Scientist: The target is a DUF2384 domain-containing protein from Pseudomonadota: MSDAEVYGLIVPRRTLAHRVANGQPLSKEESDKAIRVARIIAYAEVVFGEPERAWRWLRKAKRQFEGISPIEMLATETGARLVEELIAQIDDGIAA

The starting nanobody, numbered sequentially along its chain, is: EVQLVESGGGLVQAGGSLRLSCVASGITISDDYMAWYRQPPGNERDWVATIEGDSAFYADSVKGRFTVSRDNAKNTLYLQMNSLEPEDTATYYCWDIDDNIWGQGTLVTVSS

Colleague: All structures and binding outcomes here are computed predictions, not laboratory measurements.

Scientist: What does S55→T, in the binder's CDR2 loop, do?

Colleague: It performs about like the start in silico, so it is not kept. The start has no reliably placed binding pose, and the new threonine, just one methyl group larger, makes no consistent contact with the target.

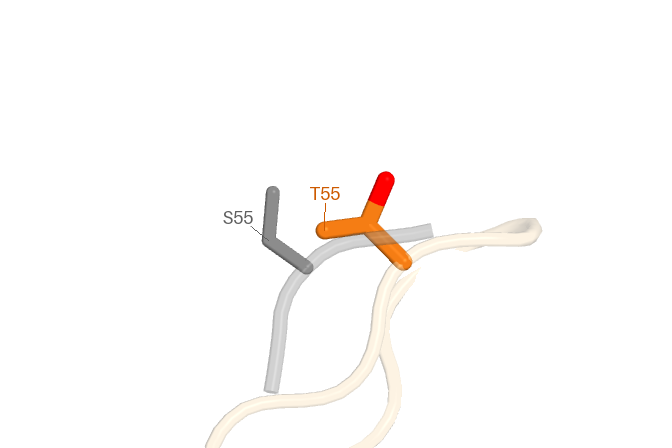
S55→T is shown with the old side chain gray and the new one orange; target residues, blue in close-ups, are too distant to appear here. Throughout, dashed lines are the polar contacts of just the one model drawn; the text goes by what most predictions agree on, which may be fewer bonds.

Scientist: And E52→G in CDR2 with W95→F in CDR3?

Colleague: That variant underperforms the start in silico. It removes an acidic side chain and shrinks an aromatic one, but neither design docks convincingly, so contacts cannot explain the drop.

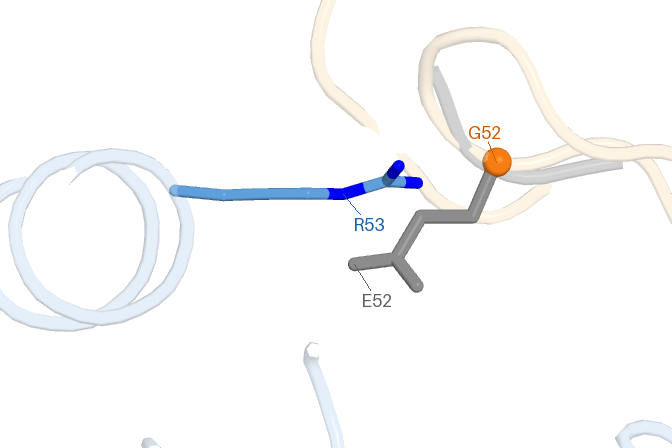
E52→G is shown near target R53, with the old binder laid onto the new pose.

Scientist: What about G26→A in CDR1 and D98→L in CDR3?

Colleague: A weaker binder than the start is expected. Alanine restricts the backbone and leucine replaces a charge with hydrocarbon, but the pose is too uncertain to blame either.

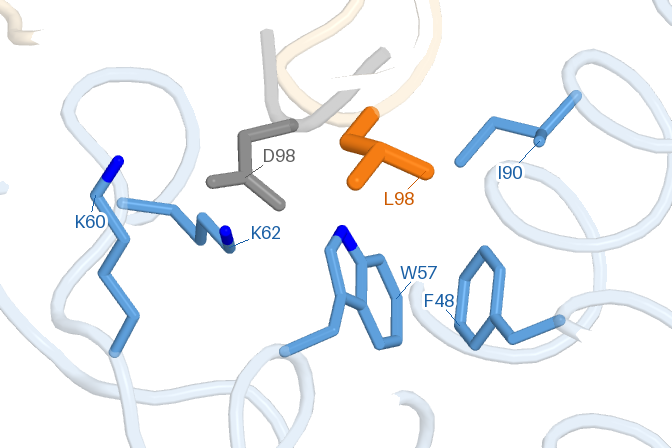
D98→L is shown among target F48, W57, K60, K62 and I90.

Scientist: How do D31→E in CDR1 and F57→Y in CDR2 fare?

Colleague: Predicted binding is essentially unchanged, and the start remains the current lead. Both swaps are conservative, keeping an acid and an aromatic ring, and the pose stays unresolved.

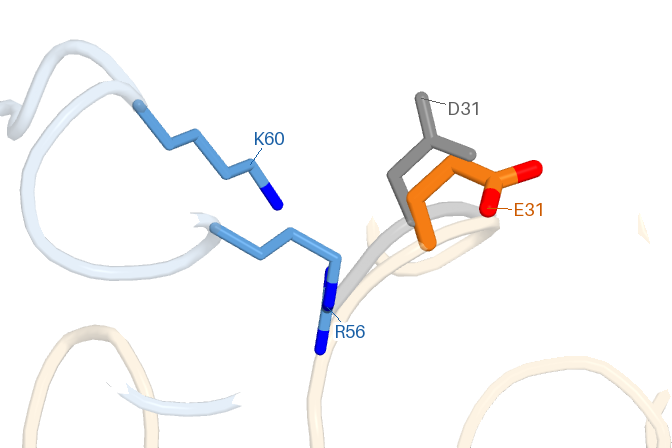
D31→E is shown beside target R56 and K60.

Scientist: Suppose E52→H is paired with N100→D in CDR3?

Colleague: The pair underperforms in silico. CDR2 loses a negative charge while CDR3 gains one, with no dependable pose to show why that hurts.

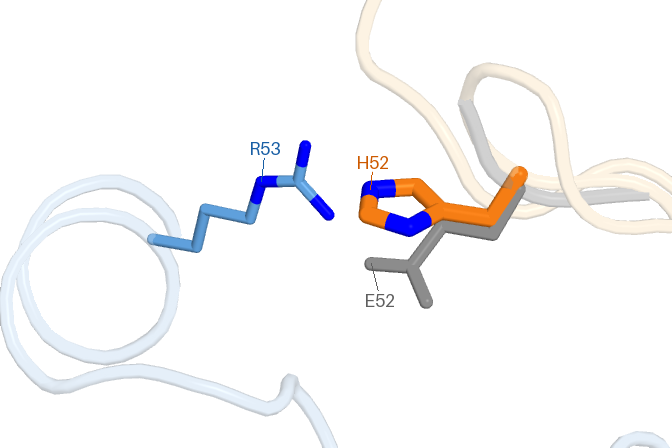
E52→H appears near target R53, with the old binder superimposed on the new pose.

Scientist: What comes of D32→W in CDR1 with D98→V?

Colleague: This variant is also expected to bind more weakly than the start. Two acids become hydrophobic residues, but the binder's placement remains unclear, and so does the cause.

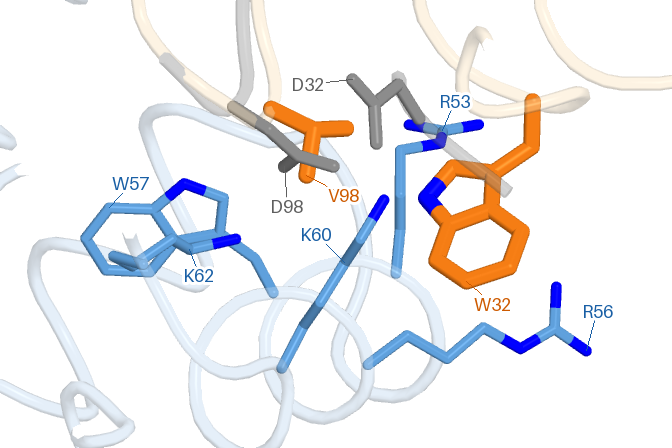
D32→W and D98→V are shown with target R53, R56, W57, K60 and K62.

Scientist: And E52→F with F57→L, both in CDR2?

Colleague: That outperforms the start by a wide margin in silico and becomes the current lead. A defined pose emerges, with binder F52 resting against R53 on a target helix and binder L57 only grazing that arginine. An aromatic ring can lie along arginine's hydrocarbon stem or flat charged end, so F52 plausibly helps, though the two swaps are not tested apart.

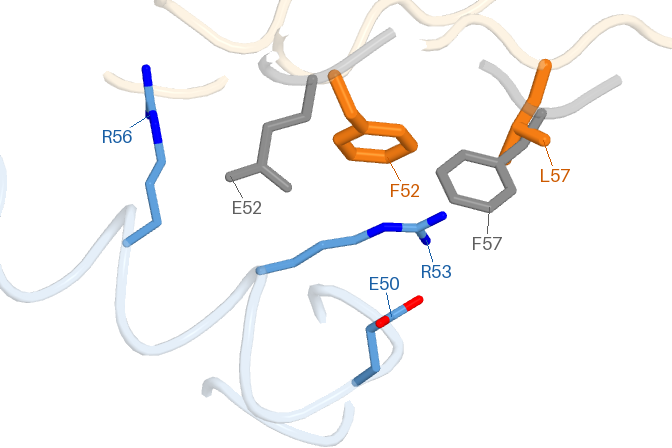
E52→F and F57→L are shown with target E50, R53 and R56.

Scientist: Building on that, what does D54→G do in CDR2?

Colleague: It makes no appreciable difference in silico, so D54 stays. Neither residue holds a lasting contact with the target, which may be why the side chain is dispensable.

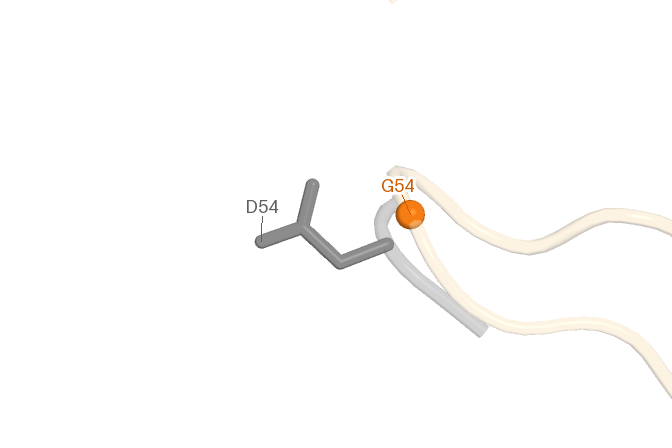
D54→G is shown with no target residue near enough to draw.

Scientist: What about Y33→W in CDR1 together with D98→P?

Colleague: A much weaker binder is expected, and the defined pose is lost. In the current lead, Y33 nestles against target F48, R53 and R56 and hydrogen-bonds to the R53 backbone. Binder D98 lies against target W57 and K62, with a backbone hydrogen bond to the first and a salt bridge to the second. Tryptophan may be too bulky, while proline removes the charge and backbone NH and stiffens the loop. Either could be responsible.

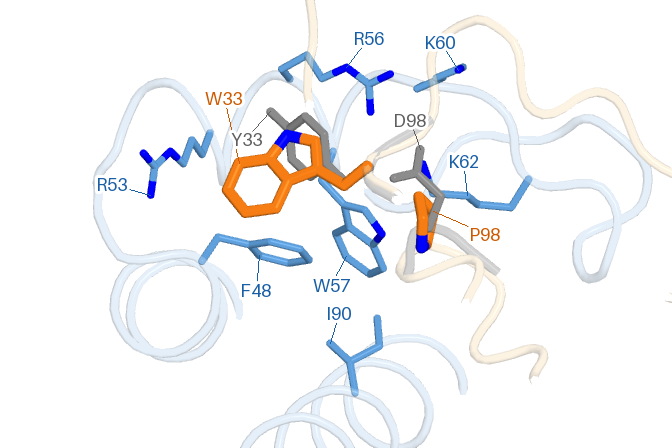
Y33→W and D98→P are laid onto the earlier design's pose, near target F48, R53, R56, W57, K60, K62 and I90.

Scientist: How does S55→T do alongside its CDR2 neighbour A56→I?

Colleague: Together they outperform the current lead in silico, and both carry forward. Binder T55 brushes target R53, where serine had no consistent contact, and position 56 engages the target with neither residue. These beta-branched side chains might steady the loop, but the contacts explain little.

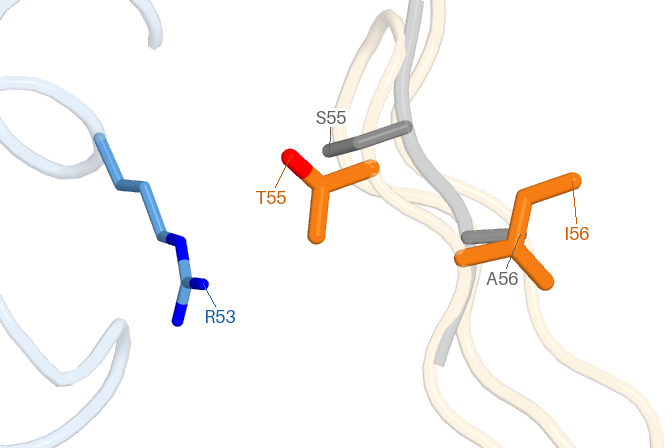
S55→T and A56→I are shown with target R53.

Scientist: And L57→D on its own?

Colleague: It is expected to be a stronger binder and becomes the current lead. Leucine only skims target R53, and aspartate has no persistent contact, so no new bond accounts for the gain. An acid may suit the positive charge nearby, or tolerate solvent exposure better than leucine.

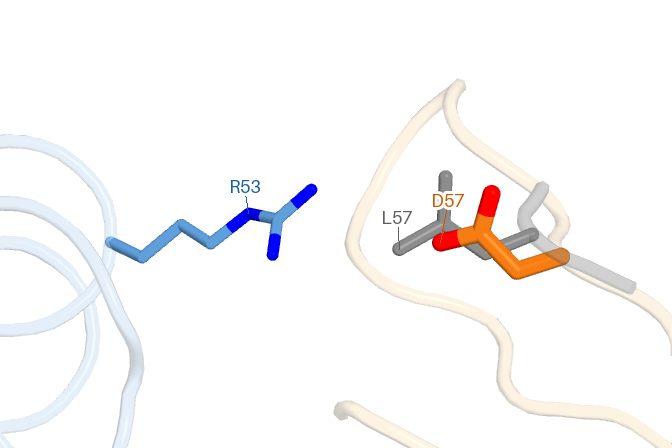
L57→D is shown near target R53.

Scientist: What happens with F52→W and, in CDR3, D99→T?

Colleague: The variant underperforms the current lead in silico. Binder F52 by now touches both target F48 and R53, whereas tryptophan keeps only R53. Binder D99 lies against K62 and R63 in a target loop and hydrogen-bonds to the backbone of R63 and Q64; threonine engages only Q64. Elsewhere, binder S30 and N100 gain contacts, but I97 loses target I90 and D98 its salt bridge to target K60. The cost could come from either swap.

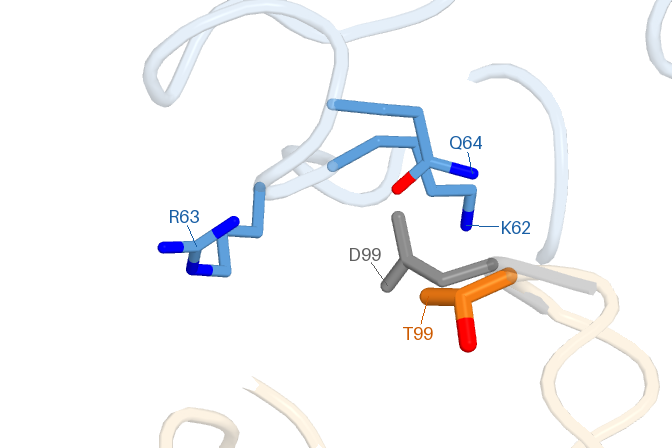
D99→T is shown beside target K62, R63 and Q64.

Scientist: What if the swaps are D98→T and D99→Q?

Colleague: Predicted binding holds about level, and the current lead stays. Binder D98 forms salt bridges with target R56, K60 and K62. Threonine gives these up, but keeps the backbone hydrogen bond to target W57 and fits against W57, K60 and K62. Binder Q99 still hydrogen-bonds to the target backbone, at A61 and R63. Binder N100 gains packing with target L86 and I90, while binder D31, Y33 and I97 lose contacts. The acids thus appear replaceable, perhaps because other interactions compensate.

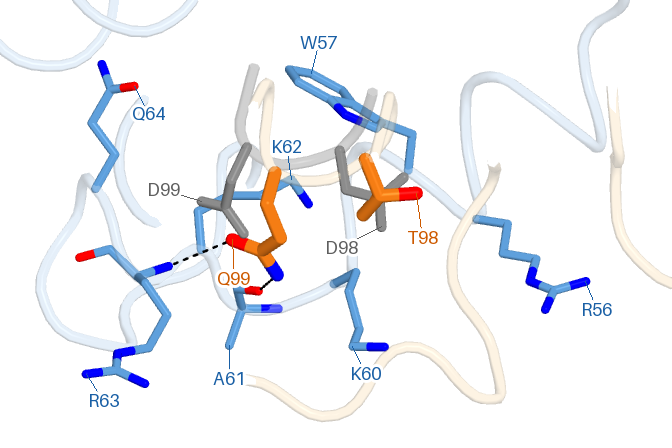
D98→T and D99→Q are shown with target R56, W57 and K60 through Q64.

Scientist: How about F52→L with T55→S?

Colleague: That underperforms badly in silico. Leucine still meets target R53 but misses F48, while position 55 grazes R53 either way. Binder Y33 also loses its hydrogen bond to target R56, Y37 its bond to the target's I94 backbone, and D98 its salt bridge to target K62. Losing the ring may loosen the wider interface, although the serine could contribute.

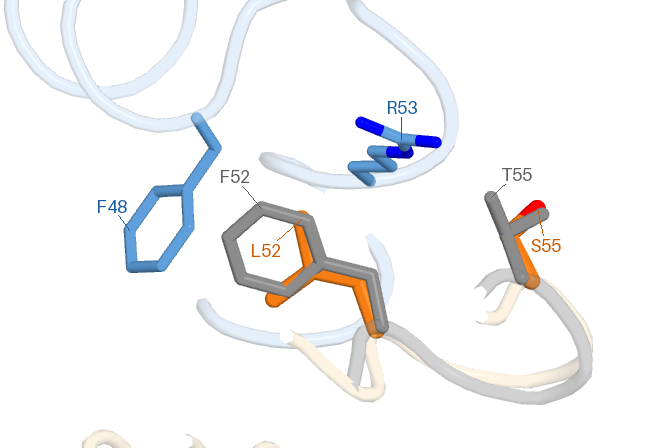
F52→L and T55→S are shown with target F48 and R53.

Scientist: And F52→G combined with D98→E?

Colleague: This is expected to be a far weaker binder than the current lead. Glycine has no stable contact, and binder Y33 loses its packing with target F48 and R56 and its bond to the R53 backbone, suggesting that F52 helps seat it. The longer E98 retains target W57 and the K62 salt bridge, but not the bridges to R56 and K60, so both swaps may matter.

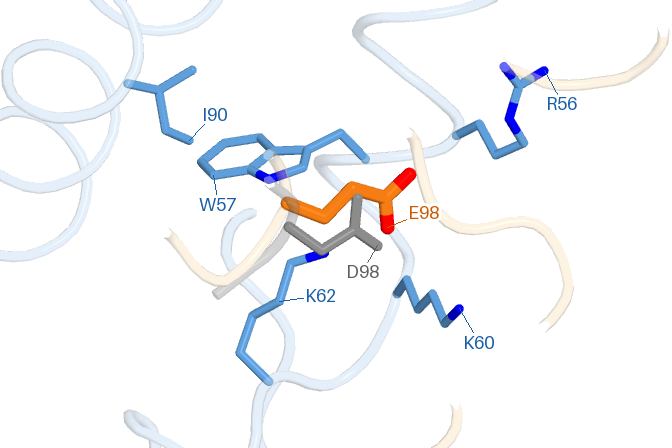
D98→E is shown among target R56, W57, K60, K62 and I90.

Scientist: What do F52→Q and D99→L give?

Colleague: They underperform by a large margin in silico. Glutamine hydrogen-bonds to target R56 and the R53 backbone but leaves F48. Leucine touches target R63, yet its side chain cannot reproduce aspartate's hydrogen bonds. The pose shifts: binder V2 and G26 lose their contacts with target R63, while binder D32 gains a salt bridge to it. The new contacts apparently do not repay the losses.

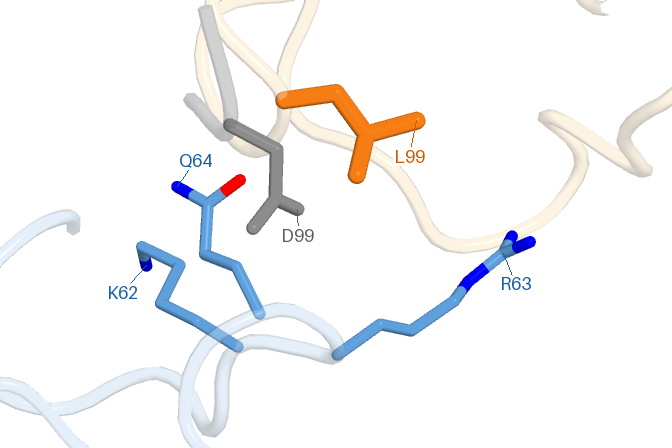
D99→L is shown next to target K62, R63 and Q64.

Scientist: What about I27→P in CDR1 with D98→N?

Colleague: Weaker binding is predicted. Proline lies against target R63 as isoleucine does and adds a backbone hydrogen bond, but CDR1's other contacts rearrange, with G26 and D31 losing backbone bonds as T28 and D32 gain interactions. Neutral N98 hydrogen-bonds to target W57, A61 and K62 without forming salt bridges. Since threonine at 98 is tolerated alongside Q99, lost charge is unlikely to be the whole explanation.

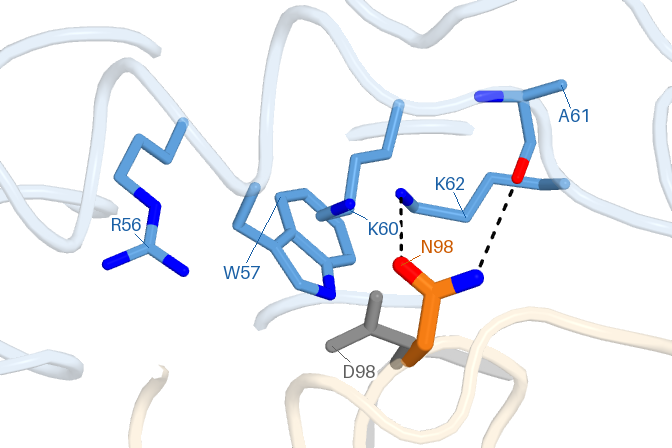
D98→N is shown with target R56, W57, K60, A61 and K62.

Scientist: And D98→N with D99→N?

Colleague: This variant underperforms the current lead in silico. Binder N98 hydrogen-bonds to target A61 and K62 but loses both the salt bridges and the hold on target W57. Binder N99 keeps target R63 but releases Q64, and binder Y33 loses its bond to target R56. Compared with the tolerated threonine and glutamine pair, the missing W57 contact is one plausible cause.

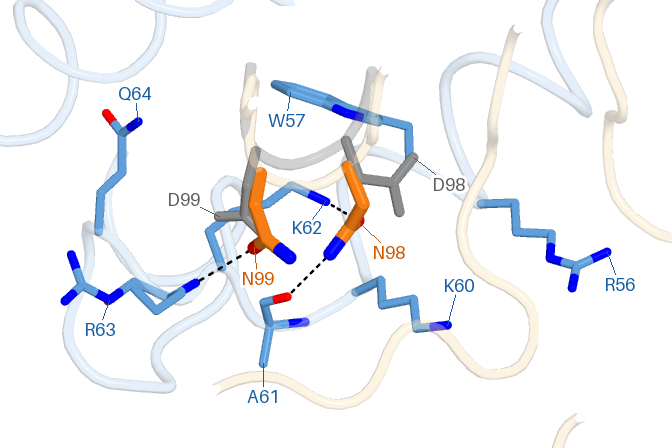
D98→N and D99→N are shown with target R56, W57 and K60 through Q64.

Scientist: Which design comes out best overall?

Colleague: The one carrying E52→F, S55→T, A56→I and F57→D, the last by way of leucine. It is expected to be a far stronger binder than the start, with a confidently modelled interface: EVQLVESGGGLVQAGGSLRLSCVASGITISDDYMAWYRQPPGNERDWVATIFGDTIDYADSVKGRFTVSRDNAKNTLYLQMNSLEPEDTATYYCWDIDDNIWGQGTLVTVSS

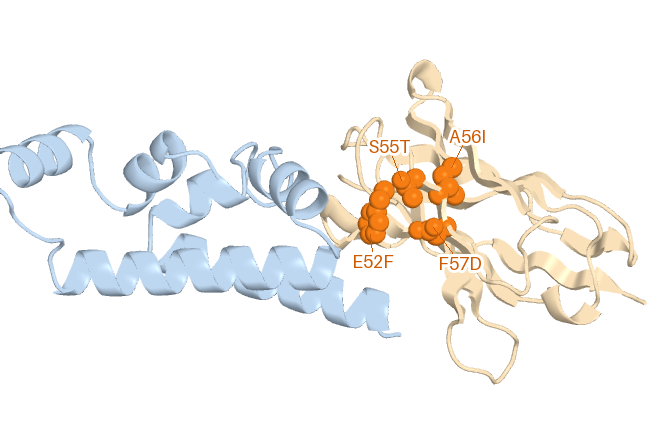
The whole final complex is shown with the target pale blue, the binder pale orange and side chains that differ from the start as orange spheres.

Scientist: So what does this target want from a binder?

Colleague: The predictions favor aromatic rings, F52 and Y33, against the helical patch formed by target F48, R53 and R56. Along the target's basic K60 to Q64 loop, they favor acidic or suitably shaped polar residues: binder D32 and D98 supply salt bridges, D99 bonds to the loop's backbone, and D98's own backbone holds target W57. Threonine and glutamine together can stand in at 98 and 99.

The model also places the binder's hydrophobic W95 and I97 against target I90, Y37's hydroxyl at the target's G93 and I94 backbone, and N100 at target Q89, though no swap isolates their contributions. At the edge of the interface, binder T55 with I56, and aspartate over leucine at 57, are favored despite little direct contact.

The predictions argue against replacing F52 with a smaller, polar or bulkier residue, against W33 combined with P98, and against CDR3 swaps that surrender the hold on target W57 or the loop's backbone. These warnings all come from paired swaps, so they apply most firmly to the combinations tried.